Interviewer: What surface of the target does the binder cover?

Designer: A broad stretch of a DUF4065 domain-containing protein from Rathayibacter, taking in an exposed strand, several loops and a hydrophobic patch with arginines nearby. All structures and effects on binding here are computed, and none has been tested experimentally.

Interviewer: The target sequence is: MTVSASHLANSFLRRAFADDVPTTPMTLQRLLYVSASEYGKRTGDELLGEAFLAWLYGPVQRGVYDQFRGYRSQPIRTYAKDARGTAFAVHERSHPVLRTVLTDVWSAAKMLPDGMLACALRAPDSAWSTTPQGTRIPAAAVHGDLSYRQLLNL

The starting minibinder, with 91 residues, is: DDDDDEDNEDTGLTRLNPNKEGNIDKRIAEFNKKRNKGSQAWFDSQIKEAKELIDSRSKEEMFFFLDMIEEKATDPEIKRRIEALYDKVSQ

Co-folded model of the target and the binder:
Amino acid sequence: MTVSASHLANSFLRRAFADDVPTTPMTLQRLLYVSASEYGKRTGDELLGEAFLAWLYGPVQRGVYDQFRGYRSQPIRTYAKDARGTAFAVHERSHPVLRTVLTDVWSAAKMLPDGMLACALRAPDSAWSTTPQGTRIPAAAVHGDLSYRQLLNL
Amino acid sequence: DDDDDEDNEDTGLTRLNPNKEGNIDKRIAEFNKKRNKGSQAWFDSQIKEAKELIDSRSKEEMFFFLDMIEEKATDPEIKRRIEALYDKVSQ
Repeated sequence: MTVSASHLANSFLRRAFADDVPTTPMTLQRLLYVSASEYGKRTGDELLGEAFLAWLYGPVQRGVYDQFRGYRSQPIRTYAKDARGTAFAVHERSHPVLRTVLTDVWSAAKMLPDGMLACALRAPDSAWSTTPQGTRIPAAAVHGDLSYRQLLNL
Repeated sequence: DDDDDEDNEDTGLTRLNPNKEGNIDKRIAEFNKKRNKGSQAWFDSQIKEAKELIDSRSKEEMFFFLDMIEEKATDPEIKRRIEALYDKVSQ
């Protein structure tokens, strides 16, 4: 079962606002990517219905990028909202595997120095590095990507 | 604030307070100071690459590229050069 990338983004922003951790659009993209990768490893299933693109500086989920592009490199201040102005997160209580993935990823990543996760996701052994630029990163490659695991102690 | 969130198992969603704002104002200066700073040579290389790609990549990918460069910029002159590229991509 796949979830909305914007709802997953808000699940991380809920944590960021509660923990008072500045989270930029780029950091959010990396959190989404690692979550999709971890979820695929733990379940064999795709987390998100939309692929990550191999853009110049890393994997990007297009819909979430569009939602937050106005912040550029500054921390996000509010949730993603739909056309009616409503904000949703994934219902984690009914999805315990996903809740565990989000908890593990957030706990490991929230205190990392800037740039460390970005570098890991672009390393020679990453799925991004083996995907032609501008194209979709295959789900199997995302799920098999180990580039970040030692850094996050996962 | 989390008490305002509404779980709904039938929809698989938790409704959030759409007016919730992150309390980052007191942390923004510390955040900007802690950012990794790019070297002058790195910025020169990235700005050159942006100029070479600007006509061959989508606006969205170019904005993403510039966001990554801006993340490491603290020098006002570097910021001005990056802002000029944002303007050019927007045209």

Could you help me understand how asparagine in place of the binder's Asp1 affects recognition?

Designer: Predicted recognition is essentially the same. The change removes a negative charge at the tip of the chain, where neither residue keeps a contact with the target. The starting design remains the running best.

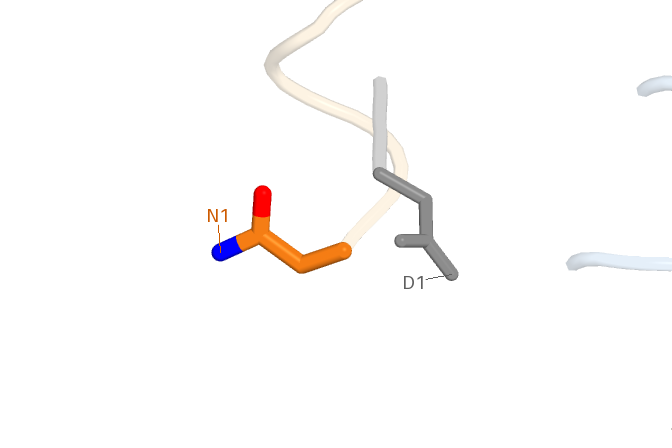
Asparagine in place of Asp1, with the old side chain gray and the new one orange; target residues, blue in these close-ups, are too distant to appear. Dashes in these pictures mark polar contacts in a single prediction; the discussion ignores those that don't recur across predictions.

Interviewer: How do tryptophan in place of Phe63 and lysine in place of Glu83 together alter the interaction?

Designer: The modelled interaction is diminished. Tryptophan rests against the target's Arg69 as phenylalanine does, but Lys83 cannot make glutamate's salt bridge to the target's Arg72, and the binder's Glu70 loses its bridge there too. Charge reversal is a plausible cause, though the two changes aren't separated.

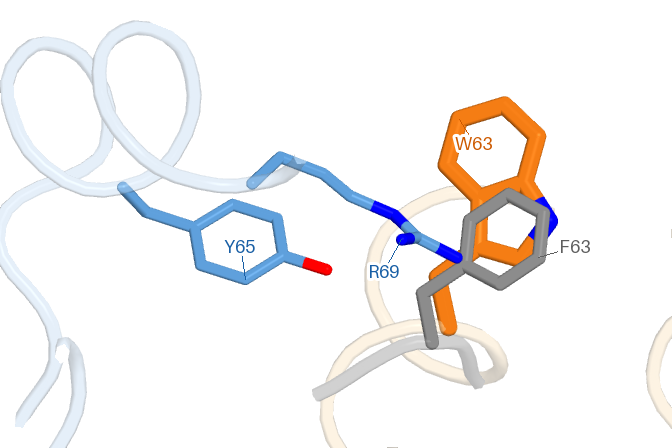
Tryptophan in place of Phe63, with the target's Tyr65 and Arg69.

Interviewer: Does alanine in place of Leu16 hurt binding?

Designer: Yes, it is predicted to. This loop leucine packs against the target's Asn10, Arg14, Tyr79, Ala87, Phe88 and Ala89. Alanine keeps the backbone hydrogen bond to Ala87 but reaches only that residue and Tyr79, probably leaving the site underfilled.

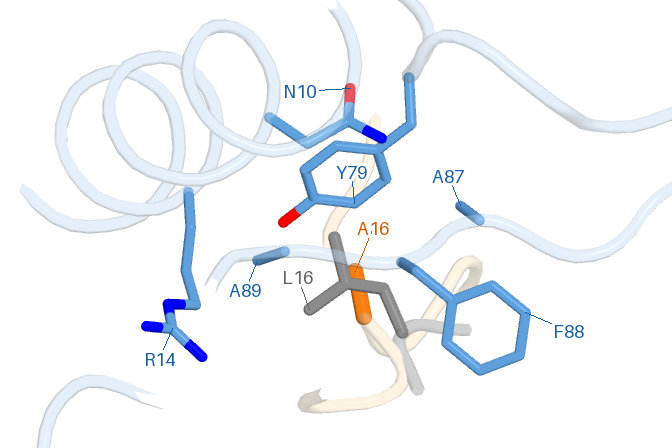
Alanine in place of Leu16, among the target's Asn10, Arg14, Tyr79 and Ala87 to Ala89.

Interviewer: Would I regret ordering valine in place of Phe31 with leucine in place of Phe65?

Designer: Probably; predicted binding gets worse. Phe31, in the first helix, spans the target's Pro22, Thr24 and Pro75, while valine reaches only Pro22. Leu65 preserves packing on the target's Leu56 and Tyr57. That points toward the lost ring at 31, without isolating it.

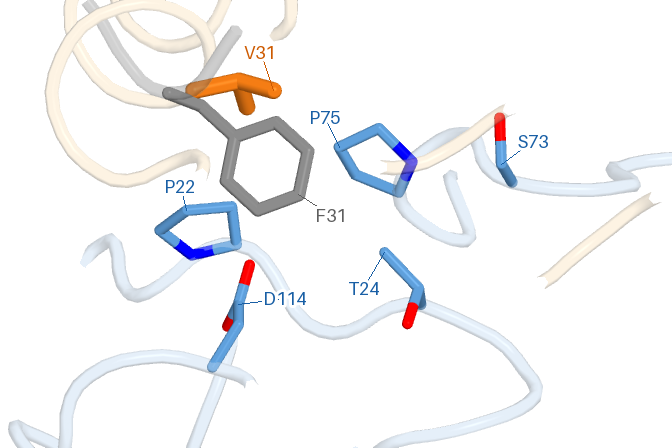
Valine in place of Phe31, with target residues including Pro22, Thr24 and Pro75.

Interviewer: What does glutamate in place of Asp7 do to recognition?

Designer: It looks essentially the same in the model. Asp7, in the binder's first strand, touches the target's His91 and forms a salt bridge with Arg93. The longer glutamate holds neither contact, so these seem to contribute little.

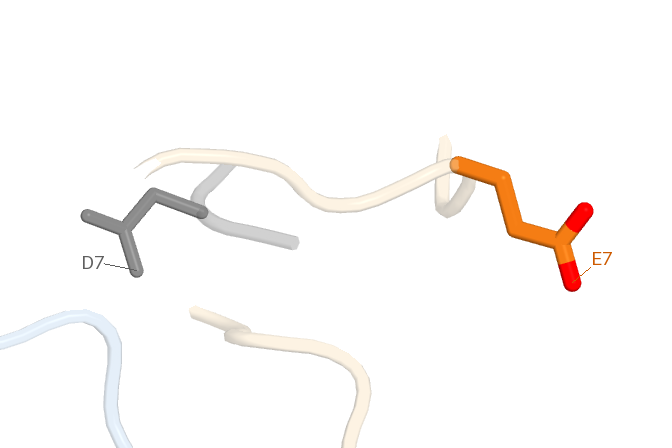
Glutamate in place of Asp7, with the old binder laid onto the new pose and no target residue close enough to draw.

Interviewer: Describe the interaction with alanine in place of Gly12 and tyrosine in place of Asn17.

Designer: It is predicted to be about the same. Alanine retains glycine's hydrogen bond to the target's His91, which runs between backbones and needs no side chain. Tyrosine, like asparagine, only grazes the target's Tyr79. The running best is still the starting design.

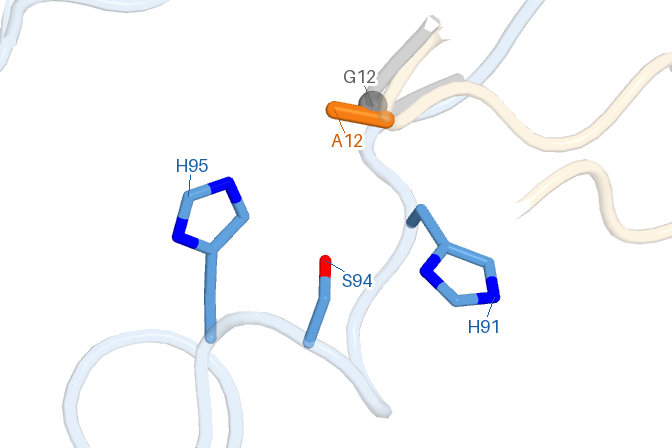
Alanine in place of Gly12, with the target's His91, Ser94 and His95.

Interviewer: Is phenylalanine in place of Leu16 harmful to binding?

Designer: Yes, the prediction is worse. The ring keeps most of leucine's contacts but loses the target's Arg14, and the binder's Thr14 stops packing on Ala89. Since alanine also fares worse, I infer that this site favors leucine's size and branched shape.

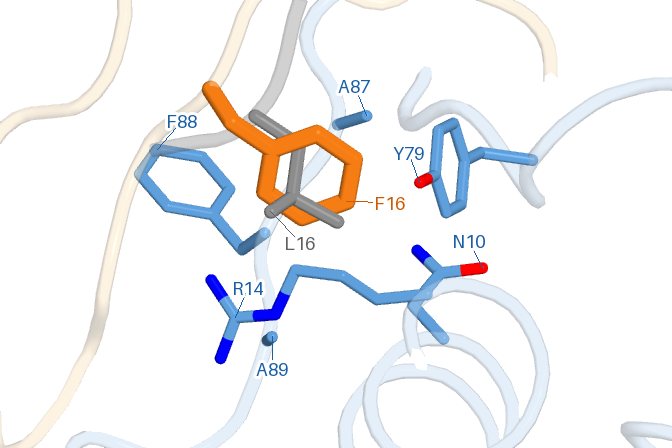
Phenylalanine in place of Leu16, among the target's Asn10, Arg14, Tyr79 and Ala87 to Ala89.

Interviewer: Would serine in place of Glu61 be an order to regret?

Designer: Probably; expected binding drops. Glu61, in the third helix, lies against the target's Trp55 and hydrogen-bonds to the backbone of Leu56. Serine still touches Trp55 but seems too short for that bond. Some contacts farther away also go, so the cause may not be purely local.

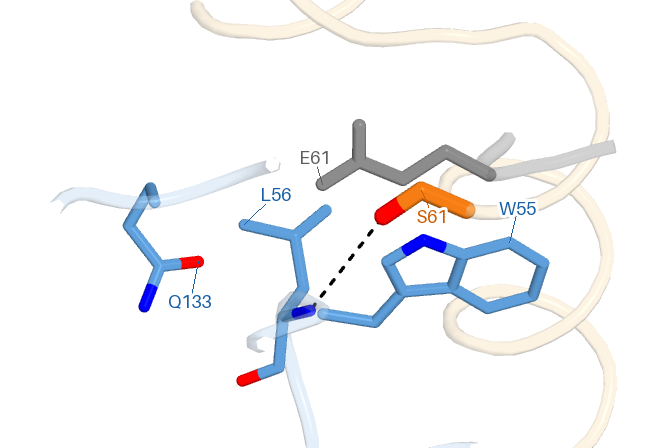
Serine in place of Glu61, with the target's Trp55, Leu56 and Gln133.

Interviewer: How well is the target recognised with histidine in place of Phe64?

Designer: About equally well, by prediction. Phe64 sits among the target's Met26, Trp55, Tyr57, Val60 and Tyr65, and histidine keeps all but Tyr65. A flat ring may suffice, even a more polar one. The Glu61 bond to Leu56 also disappears here, so losing it isn't always costly.

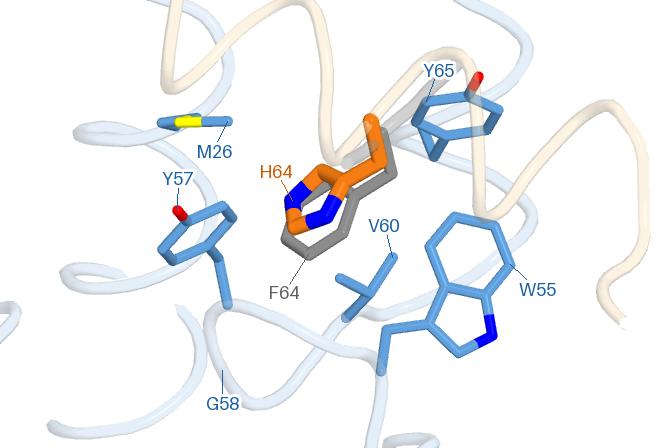
Histidine in place of Phe64, with target residues including Met26, Trp55, Tyr57, Val60 and Tyr65.

Interviewer: How does tyrosine in place of Asn23 alter the interaction?

Designer: The modelled interaction is enhanced. Asparagine, in the loop before the first helix, scarcely reaches the target's Asp20. Tyrosine packs against Ala16, Phe17, Asp20, Val21, Pro22 and Pro75, and hydrogen-bonds to the backbones of Thr23 and Ile76. Its ring appears to fill a largely nonpolar recess, with the hydroxyl suited to the exposed backbone. The binder's Glu21 also gains contacts with the target's Phe17 and Tyr79. This design becomes the running best.

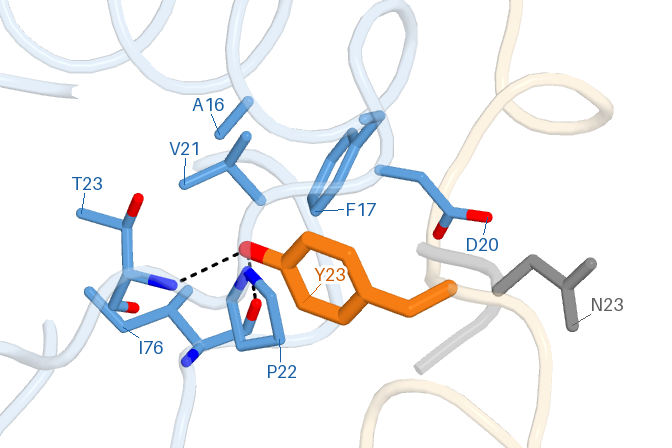
Tyrosine in place of Asn23, with the target's Ala16, Phe17, Asp20 to Thr23 and Ile76.

Interviewer: With Tyr23 carried forward, does asparagine in place of Ile24 hurt?

Designer: No, predicted binding is essentially unchanged. In this design Ile24 packs on the target's Asp20 and bonds to it through its own backbone. Asparagine gives up the packing and keeps the bond, suggesting that the side chain matters little.

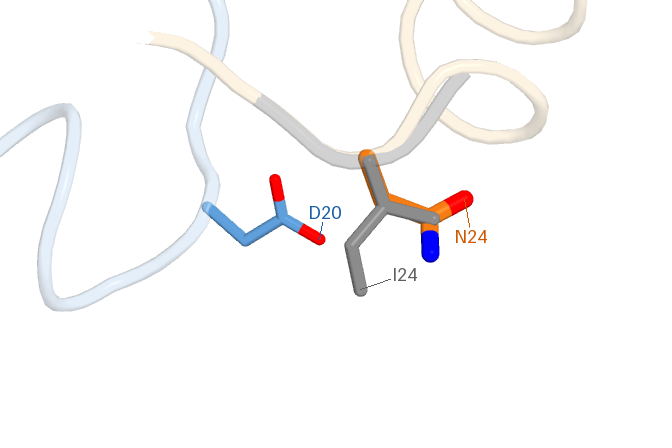
Asparagine in place of Ile24, with the target's Asp20.

Interviewer: Might I regret serine in place of Leu13 together with valine in place of Arg35?

Designer: Probably; computed binding falls below the running best. Leu13, in the second strand, packs on the target's His7 and Phe88, and the small, polar serine keeps only Phe88. Valine's side chain cannot supply Arg35's hydrogen bond to the target's Ser73. Either loss, or both, could be responsible.

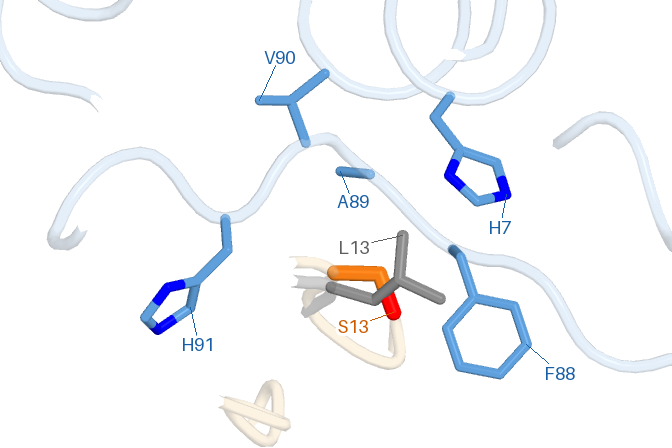
Serine in place of Leu13, with the target's His7 and Phe88 to His91.

Interviewer: Help me understand what aspartate in place of Leu66 means for recognition.

Designer: Predicted recognition suffers badly, and the model can no longer place the binder with confidence. Leu66 has no lasting contact with the target, so contacts don't explain this. It may support the binder's own fold, where a charge could unsettle the third helix and the interface residues it carries.

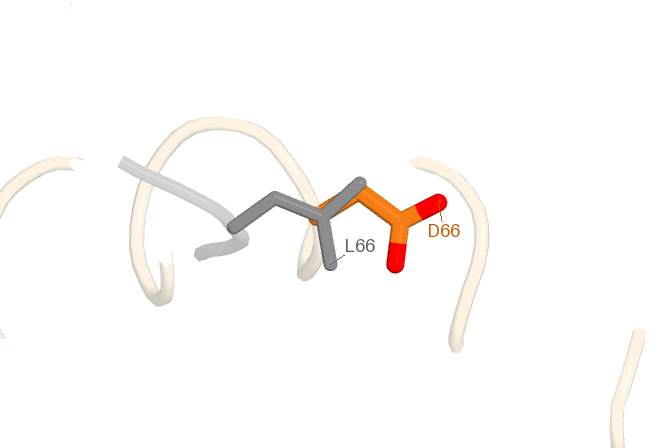
Aspartate in place of Leu66, with no target residue near enough to show.

Interviewer: What happens to the interaction with arginine in place of Lys20 and asparagine in place of Ile24?

Designer: It is essentially unaltered in the model. Both positive side chains at 20 merely brush the target's Phe17, and Asn24 again keeps the backbone bond to the target's Asp20 without the packing. Neither change is carried forward.

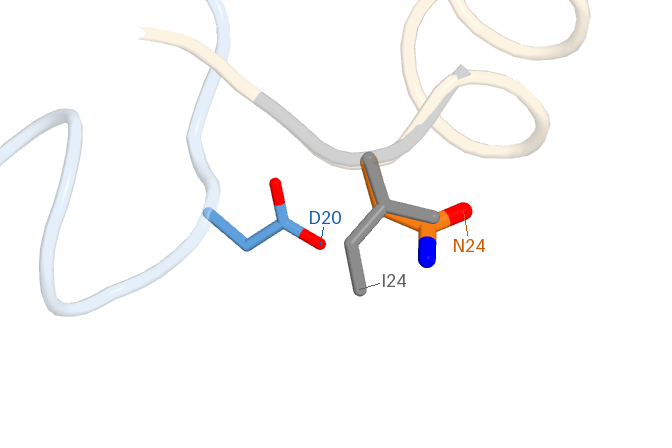
Asparagine in place of Ile24, beside the target's Asp20.

Interviewer: Does asparagine in place of Asp1 hurt the Tyr23 design?

Designer: No, expected binding is essentially unchanged. Here too, the end of the chain makes no stable contact with the target, charged or neutral.

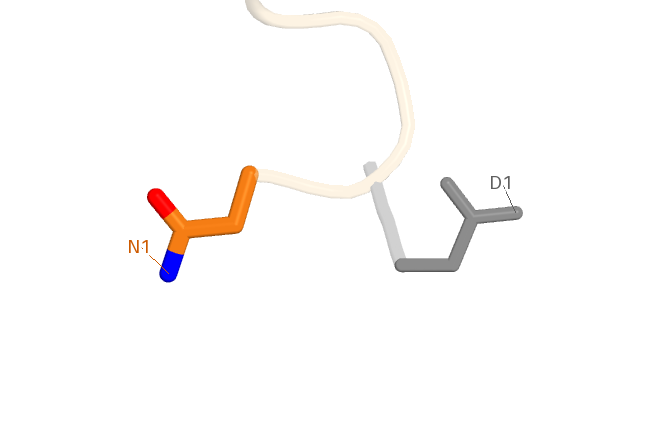
Asparagine in place of Asp1, with the old binder overlaid on the new pose and no target residue in range.

Interviewer: Is phenylalanine in place of Trp42 something I'd regret ordering?

Designer: Not really; predicted binding holds level. Neither ring at this position in the second helix engages the target consistently, and the smaller one presumably serves the binder's structure well enough.

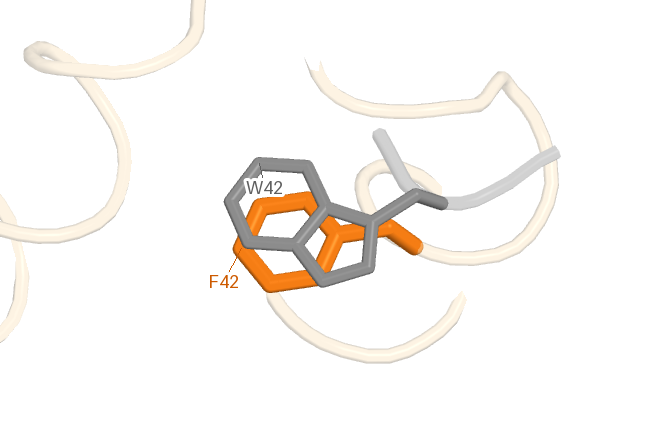
Phenylalanine in place of Trp42, with no target residue close enough to draw.

Interviewer: How do glutamate in place of Asp25 and serine in place of Glu71 affect recognition?

Designer: Predicted recognition improves. Asp25 forms a salt bridge with the target's Arg77 in the starting design, but not in the running best. Glutamate restores it, plausibly through its longer reach. Glu71 packs on the target's Ser73, which serine hardly touches, while the binder's Asn32 and Glu70 gain hydrogen bonds to Gln74 and the Ser73 backbone, respectively. Serine also removes a charge that, in the starting design, lies near the target's similarly charged Asp114. Neither change can take the credit alone, and both enter the running best.

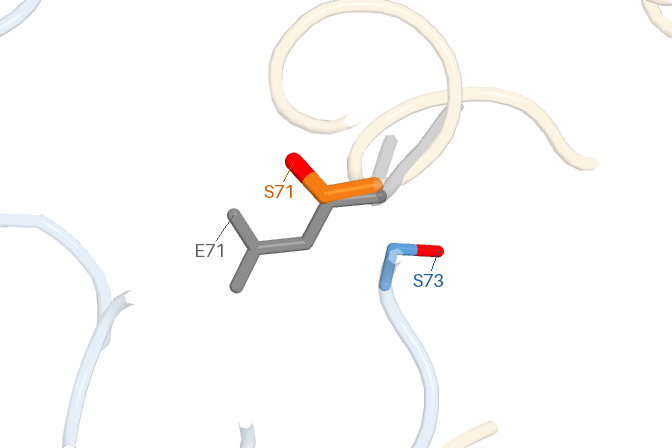
Serine in place of Glu71, with the target's Ser73.

Interviewer: On that design, how does arginine in place of Lys20 alter the interaction?

Designer: The computed interaction stays about the same. Arginine preserves the charge and, like lysine, only skims the target's Phe17. Lys20 stays.

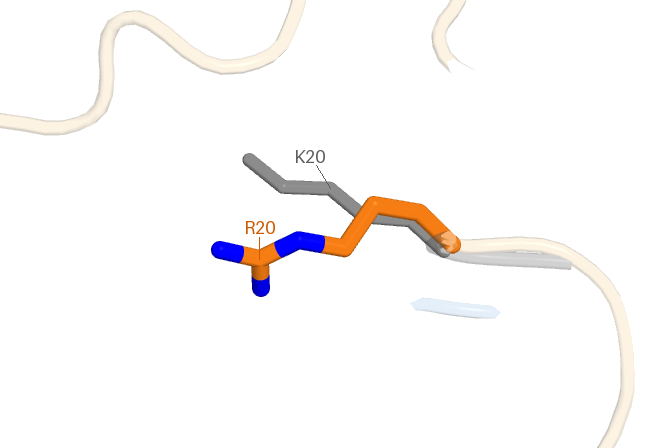
Arginine in place of Lys20, with no target residue near enough to appear.

Interviewer: Which design is best overall?

Designer: The one with tyrosine in place of Asn23, glutamate in place of Asp25 and serine in place of Glu71. Its predicted binding is far better than the starting design's, and its interface is modelled with confidence.

Its sequence is: DDDDDEDNEDTGLTRLNPNKEGYIEKRIAEFNKKRNKGSQAWFDSQIKEAKELIDSRSKEEMFFFLDMIESKATDPEIKRRIEALYDKVSQ

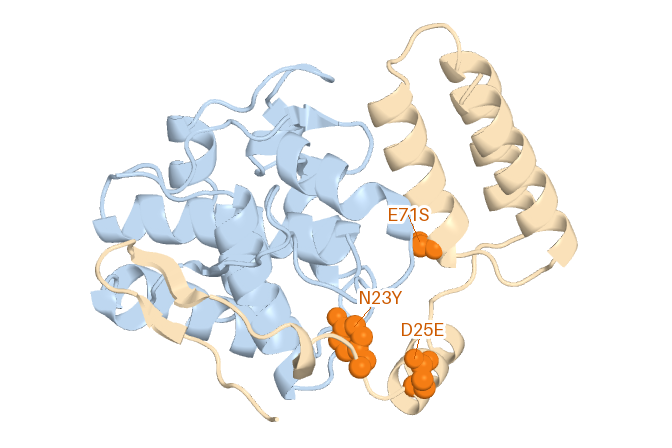
The whole final complex, with the target pale blue, the binder pale orange and the side chains that differ from the start as orange spheres.

Interviewer: What does this target want from a binder?

Designer: The predictions favor a binder strand pairing with the target's backbone from Ala87 to His91, with leucine at 16 beside it, and tyrosine at 23 filling the recess by the target's Phe17 and Pro22. The third helix covers the target's Trp55 and Tyr57, with glutamate preferred over serine at 61 and either phenylalanine or histidine at 64.

Paired changes suggest, less firmly, keeping Leu13, Phe31 and Arg35, using serine at 71, and offering acidic side chains to the target's arginines: Glu25 to Arg77, and Glu70 and Glu83 to Arg72. Binder positions 1, 7, 12, 17, 20, 24 and 42 tolerate the changes tried. The predictions argue against alanine or phenylalanine at 16, probably against a positive charge at 83, and most strongly against aspartate at 66, even though Leu66 has no steady contact with the target.